Side-Chain Choices in a Minibinder Against PemK

The site on the growth inhibitor PemK from Actinomycetes posed a mixed chemical problem. Nonpolar side chains lay among arginines, a glutamate and exposed backbone, so a binder had to cover greasy surface without stranding polar groups. Every structure and effect described here came from a computed prediction of the interface, not from measurement.

Target sequence: MRGDVYVVPTTRGARGHEQRGPRLGVVVQADDLPLSTVVLAPTSRSAPPRIFRPEVQIAGERTCVLVEQLRTVDVGRLGPLVGHLDLADQRSVDLALELVLGLDRPGNG

Starting binder sequence: MTEKELEKLAKEVNAEVDKFIASKDFNDDADYVGGDEGEEDLPDYLKFYAKIAKKFENAKDPKKKEIYLRGFQKITIAIFMRHAAQ

The predicted pose of the binder on its target:
């Protein structure tokens, strides 16, 4: 479901010294699509702040959603469901997605 | 800035972005998905992407800001397309 937060797999082989702990991903894909994959935006508590990285609450913790680093994950590879964004946080993620993807067309002056 | 100066900047930024997206560093199979790393720990190909994002954030002139935003958006889409193709 969109706004759900799952534990997501790390990249195979841990190439490039990736994150050592569990990584979370926010589902940003529309509901009701009959697909075997899901589009997620990863989260981070330590990534540098950016105006396109909304801060949200997941399981009582503040974290940033890295909407600029979208990925796809096979549904069968998702880890446990750990949370769900409230509507205000989902709106913040949606606005950030519109910004980074150019969907809101903020002006081409 | 004059309209000619803005047009020149837009062409330069777009050319720089196109060169980056076409580069071997960008096109190498990178398993890296951003997370808890600082900018100094980013793979080299993402360092350019971070630089464009900073220029967008720091630009005070709205027309310059839009030019950098367009470059940033182009790279964002290119990165997603690479991950989706894997």
């Amino acid at each position: 479901m969109r706004g759900d937060v799952y534990v997501v797999p790390t990249t195979r082989g841990a190439r490039g010294h990736e994150q050592r702990g569990p990584r979370l991903g926010v589902v940003v894909q529309a509901d009701d699509l009959p697909l075997s994959t899901v589009v997620l935006a990863p989260t981070s508590r330590s990534a540098p702040p950016r105006i396109f990285r909304p801060e949200v609450q997941i399981a009582g913790e503040r974290t940033c959603v890295l909407v600029e680093q979208l990925r796809t994950v096979d549904v069968g590879r998702l880890g446990p469901l750990v949370g769900h964004l409230d509507l205000a946080d989902q709106r913040s993620v949606d606005l950030a997605l519109e910004l980074v993807l150019g969907l809101d067309r903020p002006g081409n002056g | 800035m004059t309209e000619k100066e803005l047009e020149k900047l837009a062409k330069e930024v777009n050319a720089e972005v196109d060169k980056f997206i076409a580069s071997k560093d960008f096109n190498d199979d990178a398993d890296y998905v951003g997370g808890d790393e600082g900018e100094e720990d980013l793979p080299d190909y993402l360092k350019f992407y971070a630089k464009i994002a900073k220029k967008f954030e720091n630009a005070k002139d709205p027309k310059k800001k839009e030019i950098y935003l367009r470059g940033f958006q182009k790279i964002t889409i290119a990165i997603f397309m690479r991950h989706a193709a894997q």

The 86-residue binder met PemK with a long loop and its second and third helices. Each design was made from the best design so far and compared with it, and its mutations were carried forward only if it ranked higher. Mutated residues always belonged to the binder.

1. Gly34Ala and Phe80Leu were made together. In the loop, the Gly34 backbone had hydrogen-bonded to target Arg23 and Gln69, while Phe80 in helix 3 had rested against target Val39, Leu70 and Thr72. The design ranked lower than the start and could not be placed reliably on PemK. A crowded loop or a loss of nonpolar coverage may have been responsible.

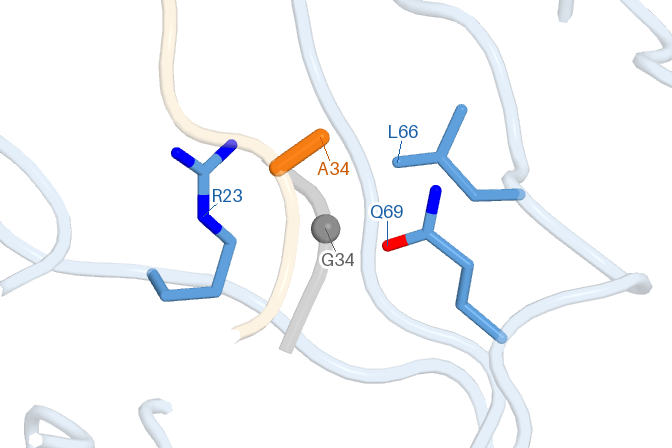
Gly34Ala near target Arg23, Leu66 and Gln69, with the old residue gray, the new one orange and the target's residues blue. Dashes in these pictures mark polar contacts in a single prediction; the text counts only contacts that most of the models share.

2. Gly35Ala altered a loop residue whose backbone bonded to target Ser44, and Phe56Leu shrank a helix 2 side chain lying against target Ile51 and Leu99. The predicted effect was negative. The binding geometry became uncertain; losing the aromatic ring was a plausible cause, although this pair could not establish it.

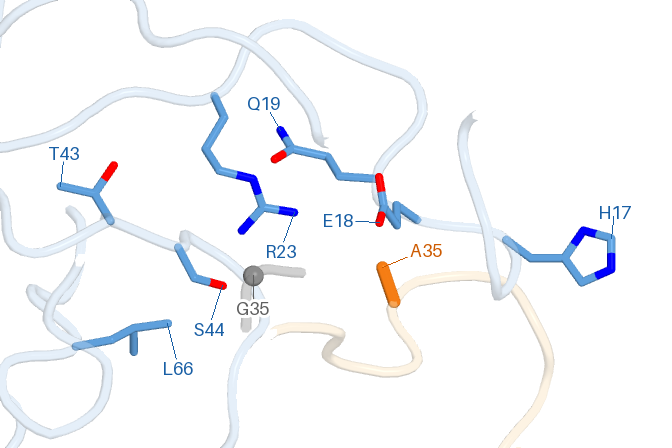
Gly35Ala, with the variant laid onto the earlier design's pose, near target Arg23, Thr43 and Ser44.

3. Lys54Asp reversed a charge in helix 2, where the lysine had pressed against the likewise positive target Arg50. The mutation was predicted to be beneficial and was carried forward. Asp54 formed a salt bridge with Arg50, and the binder loop gained contacts with target Ala47, Pro48 and Gln69. Turning repulsion into attraction was the likely reason.

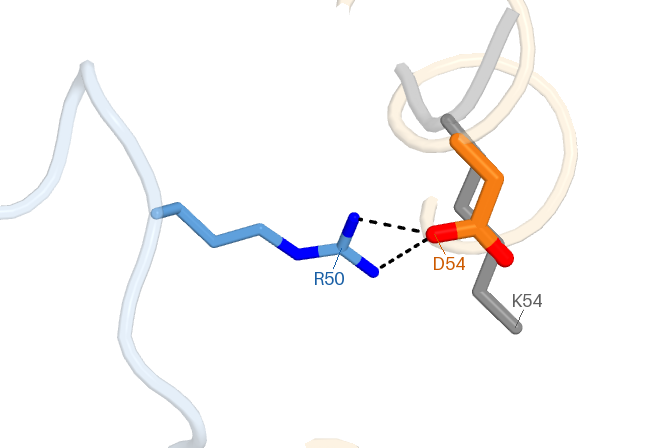
Lys54Asp beside target Arg50.

4. Lys24Glu reversed the charge of a loop residue that had no lasting contact with PemK. The rank stayed about the same. Glu24 also found no partner, which probably explained the indifference, although elsewhere binder Asp29 paired with target Arg15 and some other loop contacts lapsed.

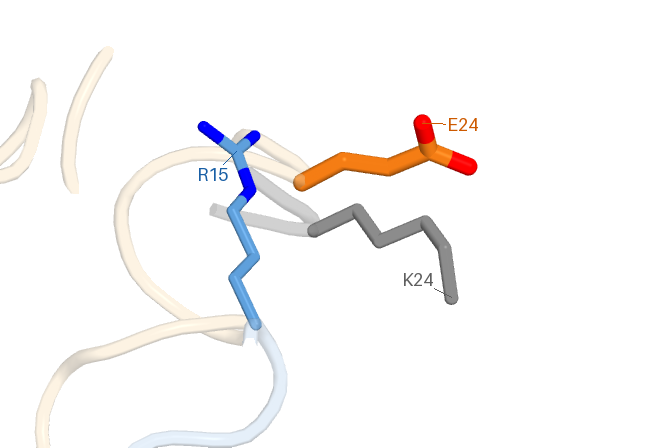
Lys24Glu, shown with target Arg15.

5. Asp31Met put a nonpolar side chain at a loop position that had only grazed target Thr11. It was predicted to be neutral. Met31 hydrogen-bonded to Thr11 through its backbone, an interaction that does not require methionine, and gains and losses along the loop may have cancelled.

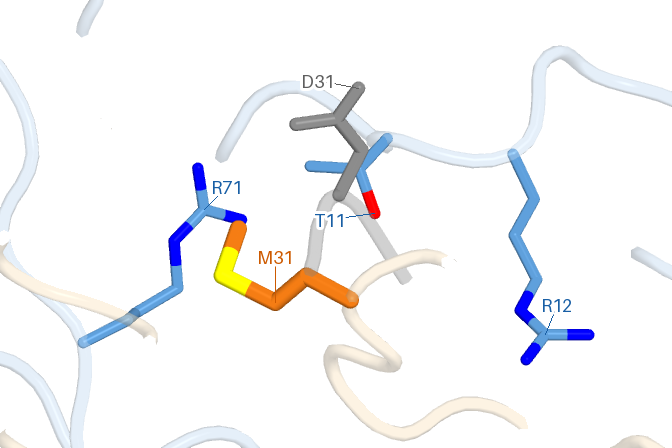
Asp31Met near target Thr11, Arg12 and Arg71.

6. Ala50Asn and Ala53Asp introduced polar groups into helix 2. Ala50 had brushed target Arg50, and Ala53 had sat against target Phe52. The pair was predicted to be deleterious, and no dependable model of the complex emerged. A carboxylate is costly to strip of water beside a phenyl ring, which made Asp53 a suspect without clearing Asn50.

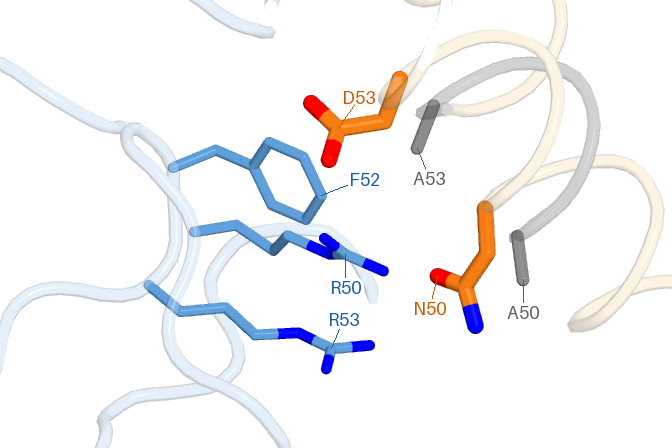
Ala53Asp and Ala50Asn near target Arg50, Phe52 and Arg53.

7. Asp28Val changed a loop residue in marginal contact with target Ala14. With it came Tyr49Gln in helix 2, where tyrosine had lain against target Glu68 and bonded to its backbone. This design ranked far higher and became the best design so far. Gln49 preserved both interactions, Val28 had no steady partner, and the backbones of binder Ala30 and Tyr32 gained hydrogen bonds to target Arg71. The loop may have settled better against that target strand, but neither mutation could be credited alone.

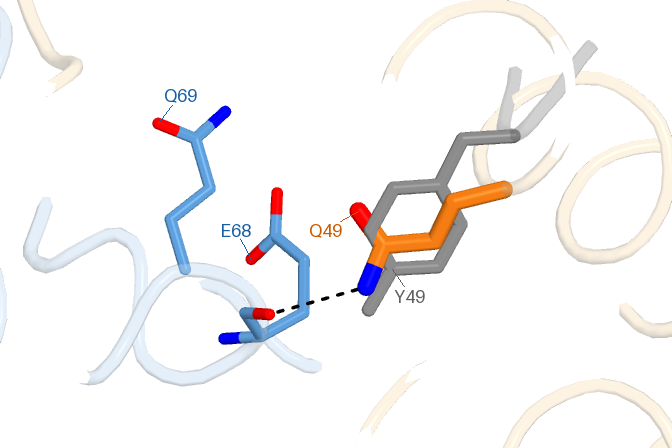
Tyr49Gln beside target Glu68 and Gln69.

8. Glu39Gln neutralized a loop residue that touched target Pro48 and paired with target Arg50, while Leu46Gln replaced a helix 2 leucine resting on target Gln69. There was little predicted effect. Gln39 lost the salt bridge and Gln46 added a hydrogen bond to Gln69, so one change may have offset the other.

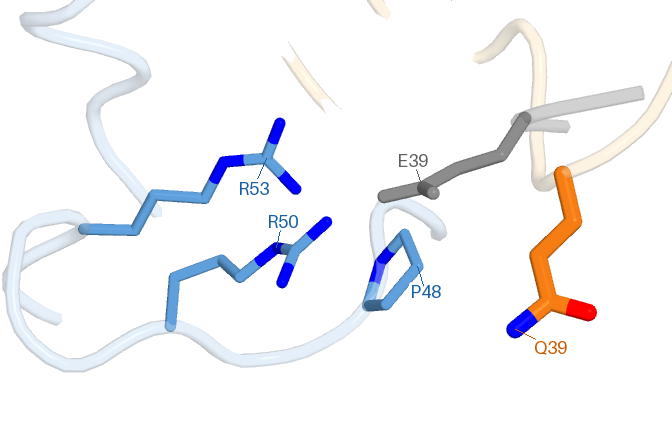
Glu39Gln near target Pro48, Arg50 and Arg53.

9. Asp36Val was combined with Gln49Arg. The loop aspartate had lightly touched target Arg23, Ser44 and Ser46, and the glutamine had bonded to the backbone of target Glu68. The design ranked lower. Val36 lay against target Ala47 and Arg49 kept the Glu68 contacts, but binder Thr76 parted from target Val100. Valine may have suited its polar surroundings poorly, or the longer arginine may have shifted the helices.

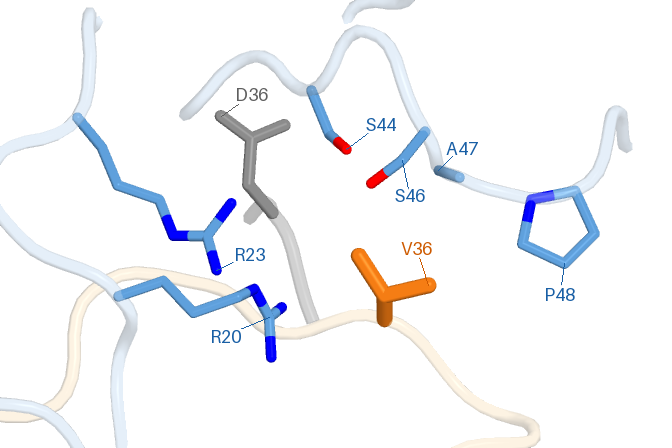
Asp36Val, with the old binder laid onto the new pose, near target Ser44, Ser46 and Ala47.

10. Gly35His and Thr76Tyr each added a ring. The Gly35 backbone had bonded to target Gln69, and Thr76 in helix 3 had fitted against target Glu68 and Val100. The predicted effect was strongly negative. His35 lost the hydrogen bond, and although Tyr76 also reached target Leu70 and Leu101, binder Gln73 and Phe80 lost contact with target Gly102 and Val39, respectively. Bulk at either position probably displaced neighboring parts of the interface.

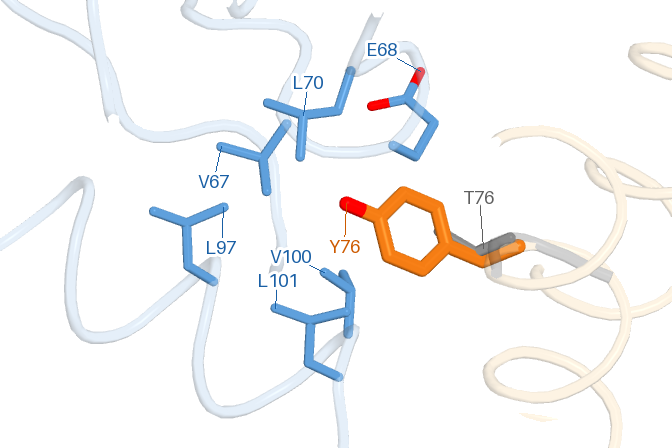
Thr76Tyr among target Glu68, Leu70, Val100 and Leu101.

11. Asp44Ser changed a helix 2 residue that skimmed target His17, and His83Asn changed a helix 3 residue that leaned on target Arg71. Together they were predicted to be neutral. Ser44 made no persistent contact, while Asn83 stayed against Arg71 and hydrogen-bonded to the backbone and side chain of target Thr72. Such bonds may only have repaid the cost of displacing water.

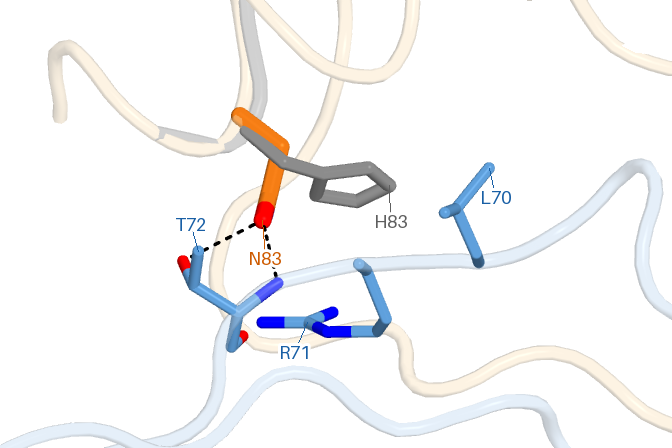
His83Asn beside target Leu70, Arg71 and Thr72.

12. His83Tyr alone enlarged the ring lying on target Arg71. The design ranked about level with the best design so far. Tyr83 made the same contact, suggesting that either ring could serve, although binder Gln73 slipped away from target Gly102.

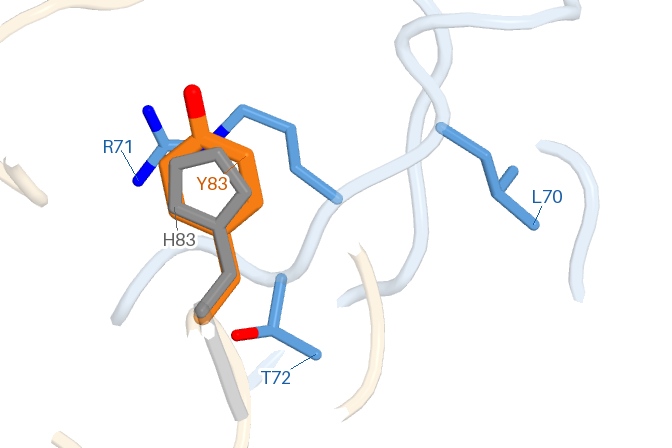
His83Tyr beside target Leu70, Arg71 and Thr72.

13. Gly35Ala was now made by itself, at the residue whose backbone bonded to target Gln69. The ranking was essentially unchanged. Ala35 retained the bond, so a methyl group apparently fitted. This pointed toward Phe56Leu as the liability in design 2, though the binder had changed in between.

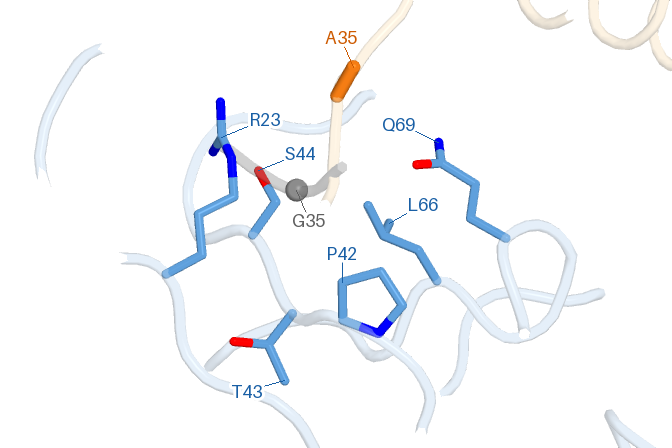
Gly35Ala near target Arg23, Ser44 and Gln69.

14. Leu69Val and Phe72Tyr both fell in helix 3, where Leu69 had touched target Leu99 and Phe72 had nestled among target Phe52, Glu68 and Val100. The combination was predicted to be deleterious. Val69 no longer reached PemK, whereas Tyr72 kept the ring's neighbors. The shorter side chain, a partly buried hydroxyl, or both could have accounted for the result.

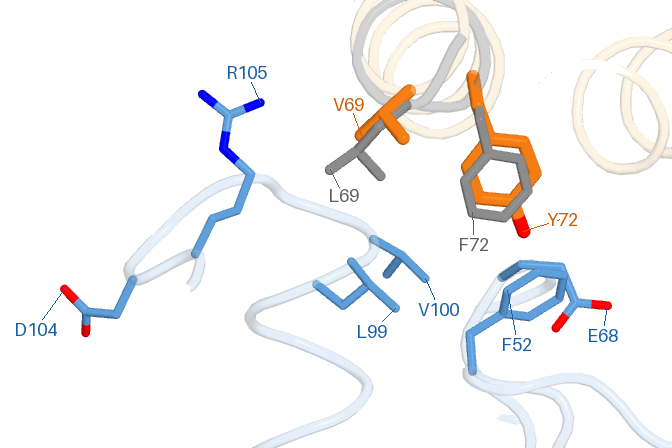
Phe72Tyr and Leu69Val near target Phe52, Glu68, Leu99 and Val100.

15. Phe72Tyr was next paired with Ala50Gly, which removed a methyl group at the fringe of target Arg50. This design ranked lower. Tyr72 held target Phe52 and Val100 but lost target Glu68, and binder Ala30 lost its bond to target Arg71. The shared outcome cast suspicion on tyrosine, but it was never tested alone, and glycine can destabilize a helix.

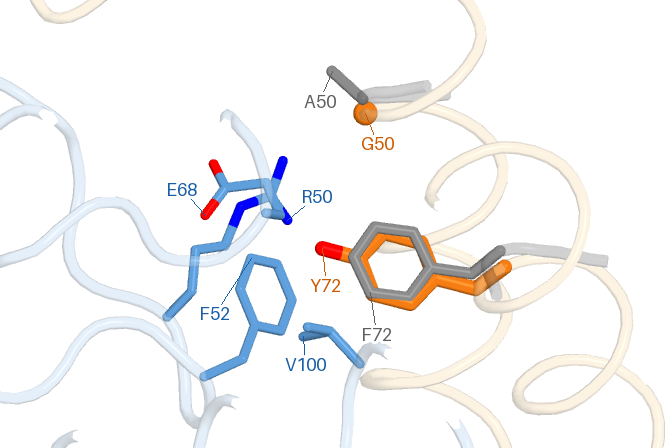
Phe72Tyr and Ala50Gly near target Arg50, Phe52, Glu68 and Val100.

16. Gly38Pro replaced a loop residue with no regular target partner, and His83Gln replaced the ring on target Arg71. The predicted effect was positive, and both mutations were kept. Gln83 stayed on Arg71 and bonded to target Thr72. Pro38 made no steady contact, but binder Gly35 and Asp36 gained bonds to target Ser44 and Ser46, respectively, as other loop contacts lapsed. Because Asn83 had made similar Thr72 bonds in a neutral design, stiffening by proline may have contributed, though the effects were not separated.

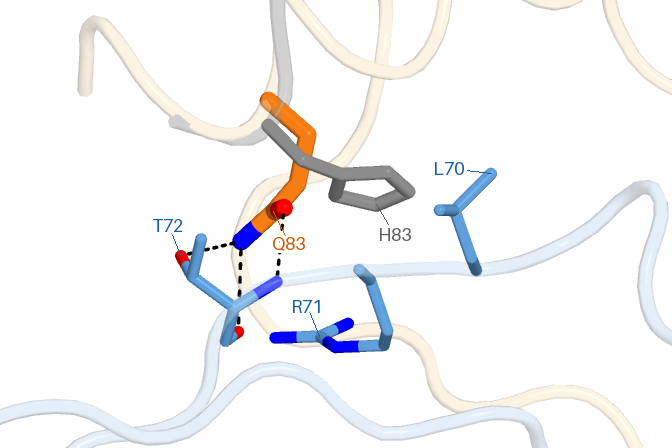
His83Gln beside target Leu70, Arg71 and Thr72.

17. Glu57Lys reversed the charge of a helix 2 residue that formed a salt bridge with target Arg50 and bonded to the backbone of target Ile51. It was predicted to be neutral. Lys57 gave up these interactions, so the contacts did not explain the outcome; perhaps binder Asp54 was partner enough for Arg50.

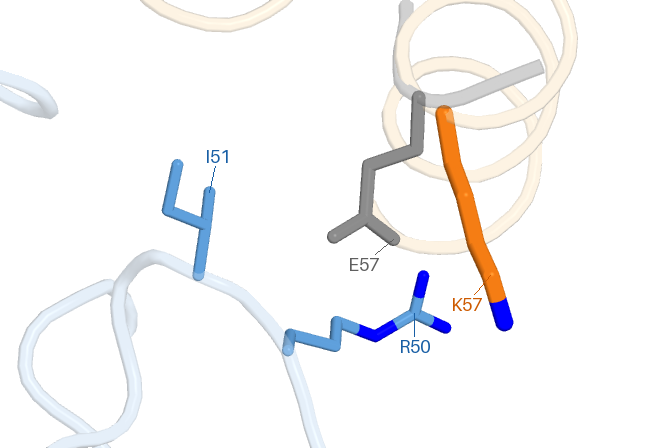
Glu57Lys near target Arg50 and Ile51.

18. Glu37Lys in the loop and Asp54Gly in helix 2 replaced acids that had paired with target Arg23 and Arg50, respectively. The predicted effect was negative. Both salt bridges disappeared, as did the hydrogen bonds from binder Asp36 to target Ser44, Arg45 and Ser46. Poorer charge complementarity was a likely cause, with each mutation's share unknown.

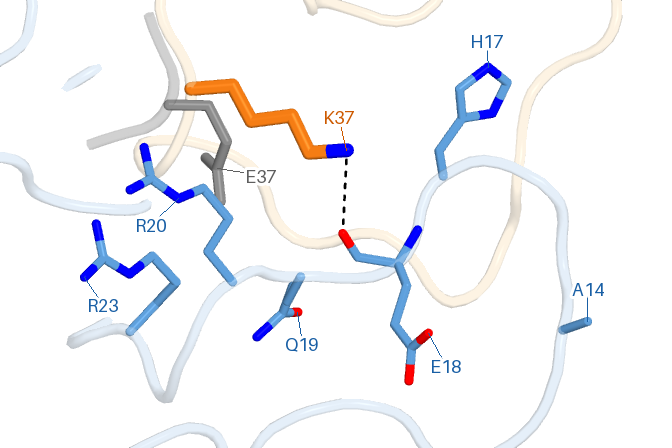
Glu37Lys near target His17, Glu18 and Arg23.

Design 16 was the best overall. It carried Asp28Val, Gly38Pro, Tyr49Gln, Lys54Asp and His83Gln, ranked far higher than the start, and had a confidently predicted interface.

Final binder sequence: MTEKELEKLAKEVNAEVDKFIASKDFNVDADYVGGDEPEEDLPDYLKFQAKIADKFENAKDPKKKEIYLRGFQKITIAIFMRQAAQ

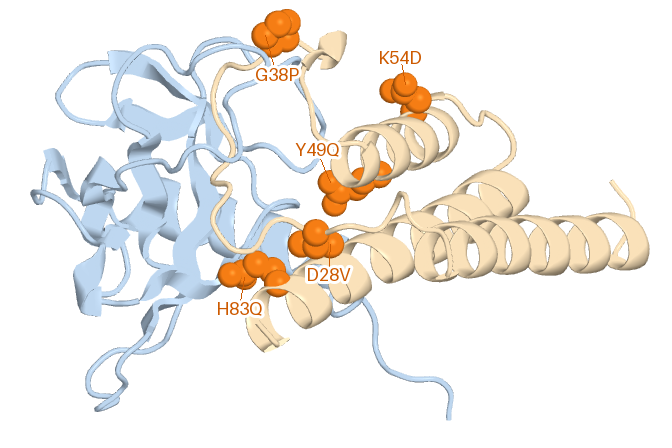
The whole final complex, with the target pale blue, the binder pale orange and the side chains that differ from the start as orange spheres.

The predictions favored a binder that covered PemK's nonpolar surface with closely fitted side chains. Binder Ala53, Phe56, Leu69, Phe72 and Thr76 lay over target Ile51, Phe52, Leu99 and Val100, and binder Phe80 covered target Leu70 through Thr72. Every design that shrank, enlarged or added polarity to this set ranked lower, although each carried two mutations.

Around that core, the predictions favored acids facing target arginines, most clearly binder Asp54 rather than lysine beside Arg50, and less certainly binder Glu37 beside Arg23; the acid at binder position 57 was dispensable. Glutamines at binder positions 49 and 83 bonded to target Glu68 and Thr72, and were favored in company with Val28 and Pro38, respectively. The preferred loop offered backbone hydrogen bonds to target Arg71 and Ser44, with glycine or alanine at position 35 and aspartate at 36. On this computed evidence, the things to avoid were added bulk at the loop glycines 34 and 35, polar groups against target Phe52, and a positive charge pressed against target Arg50.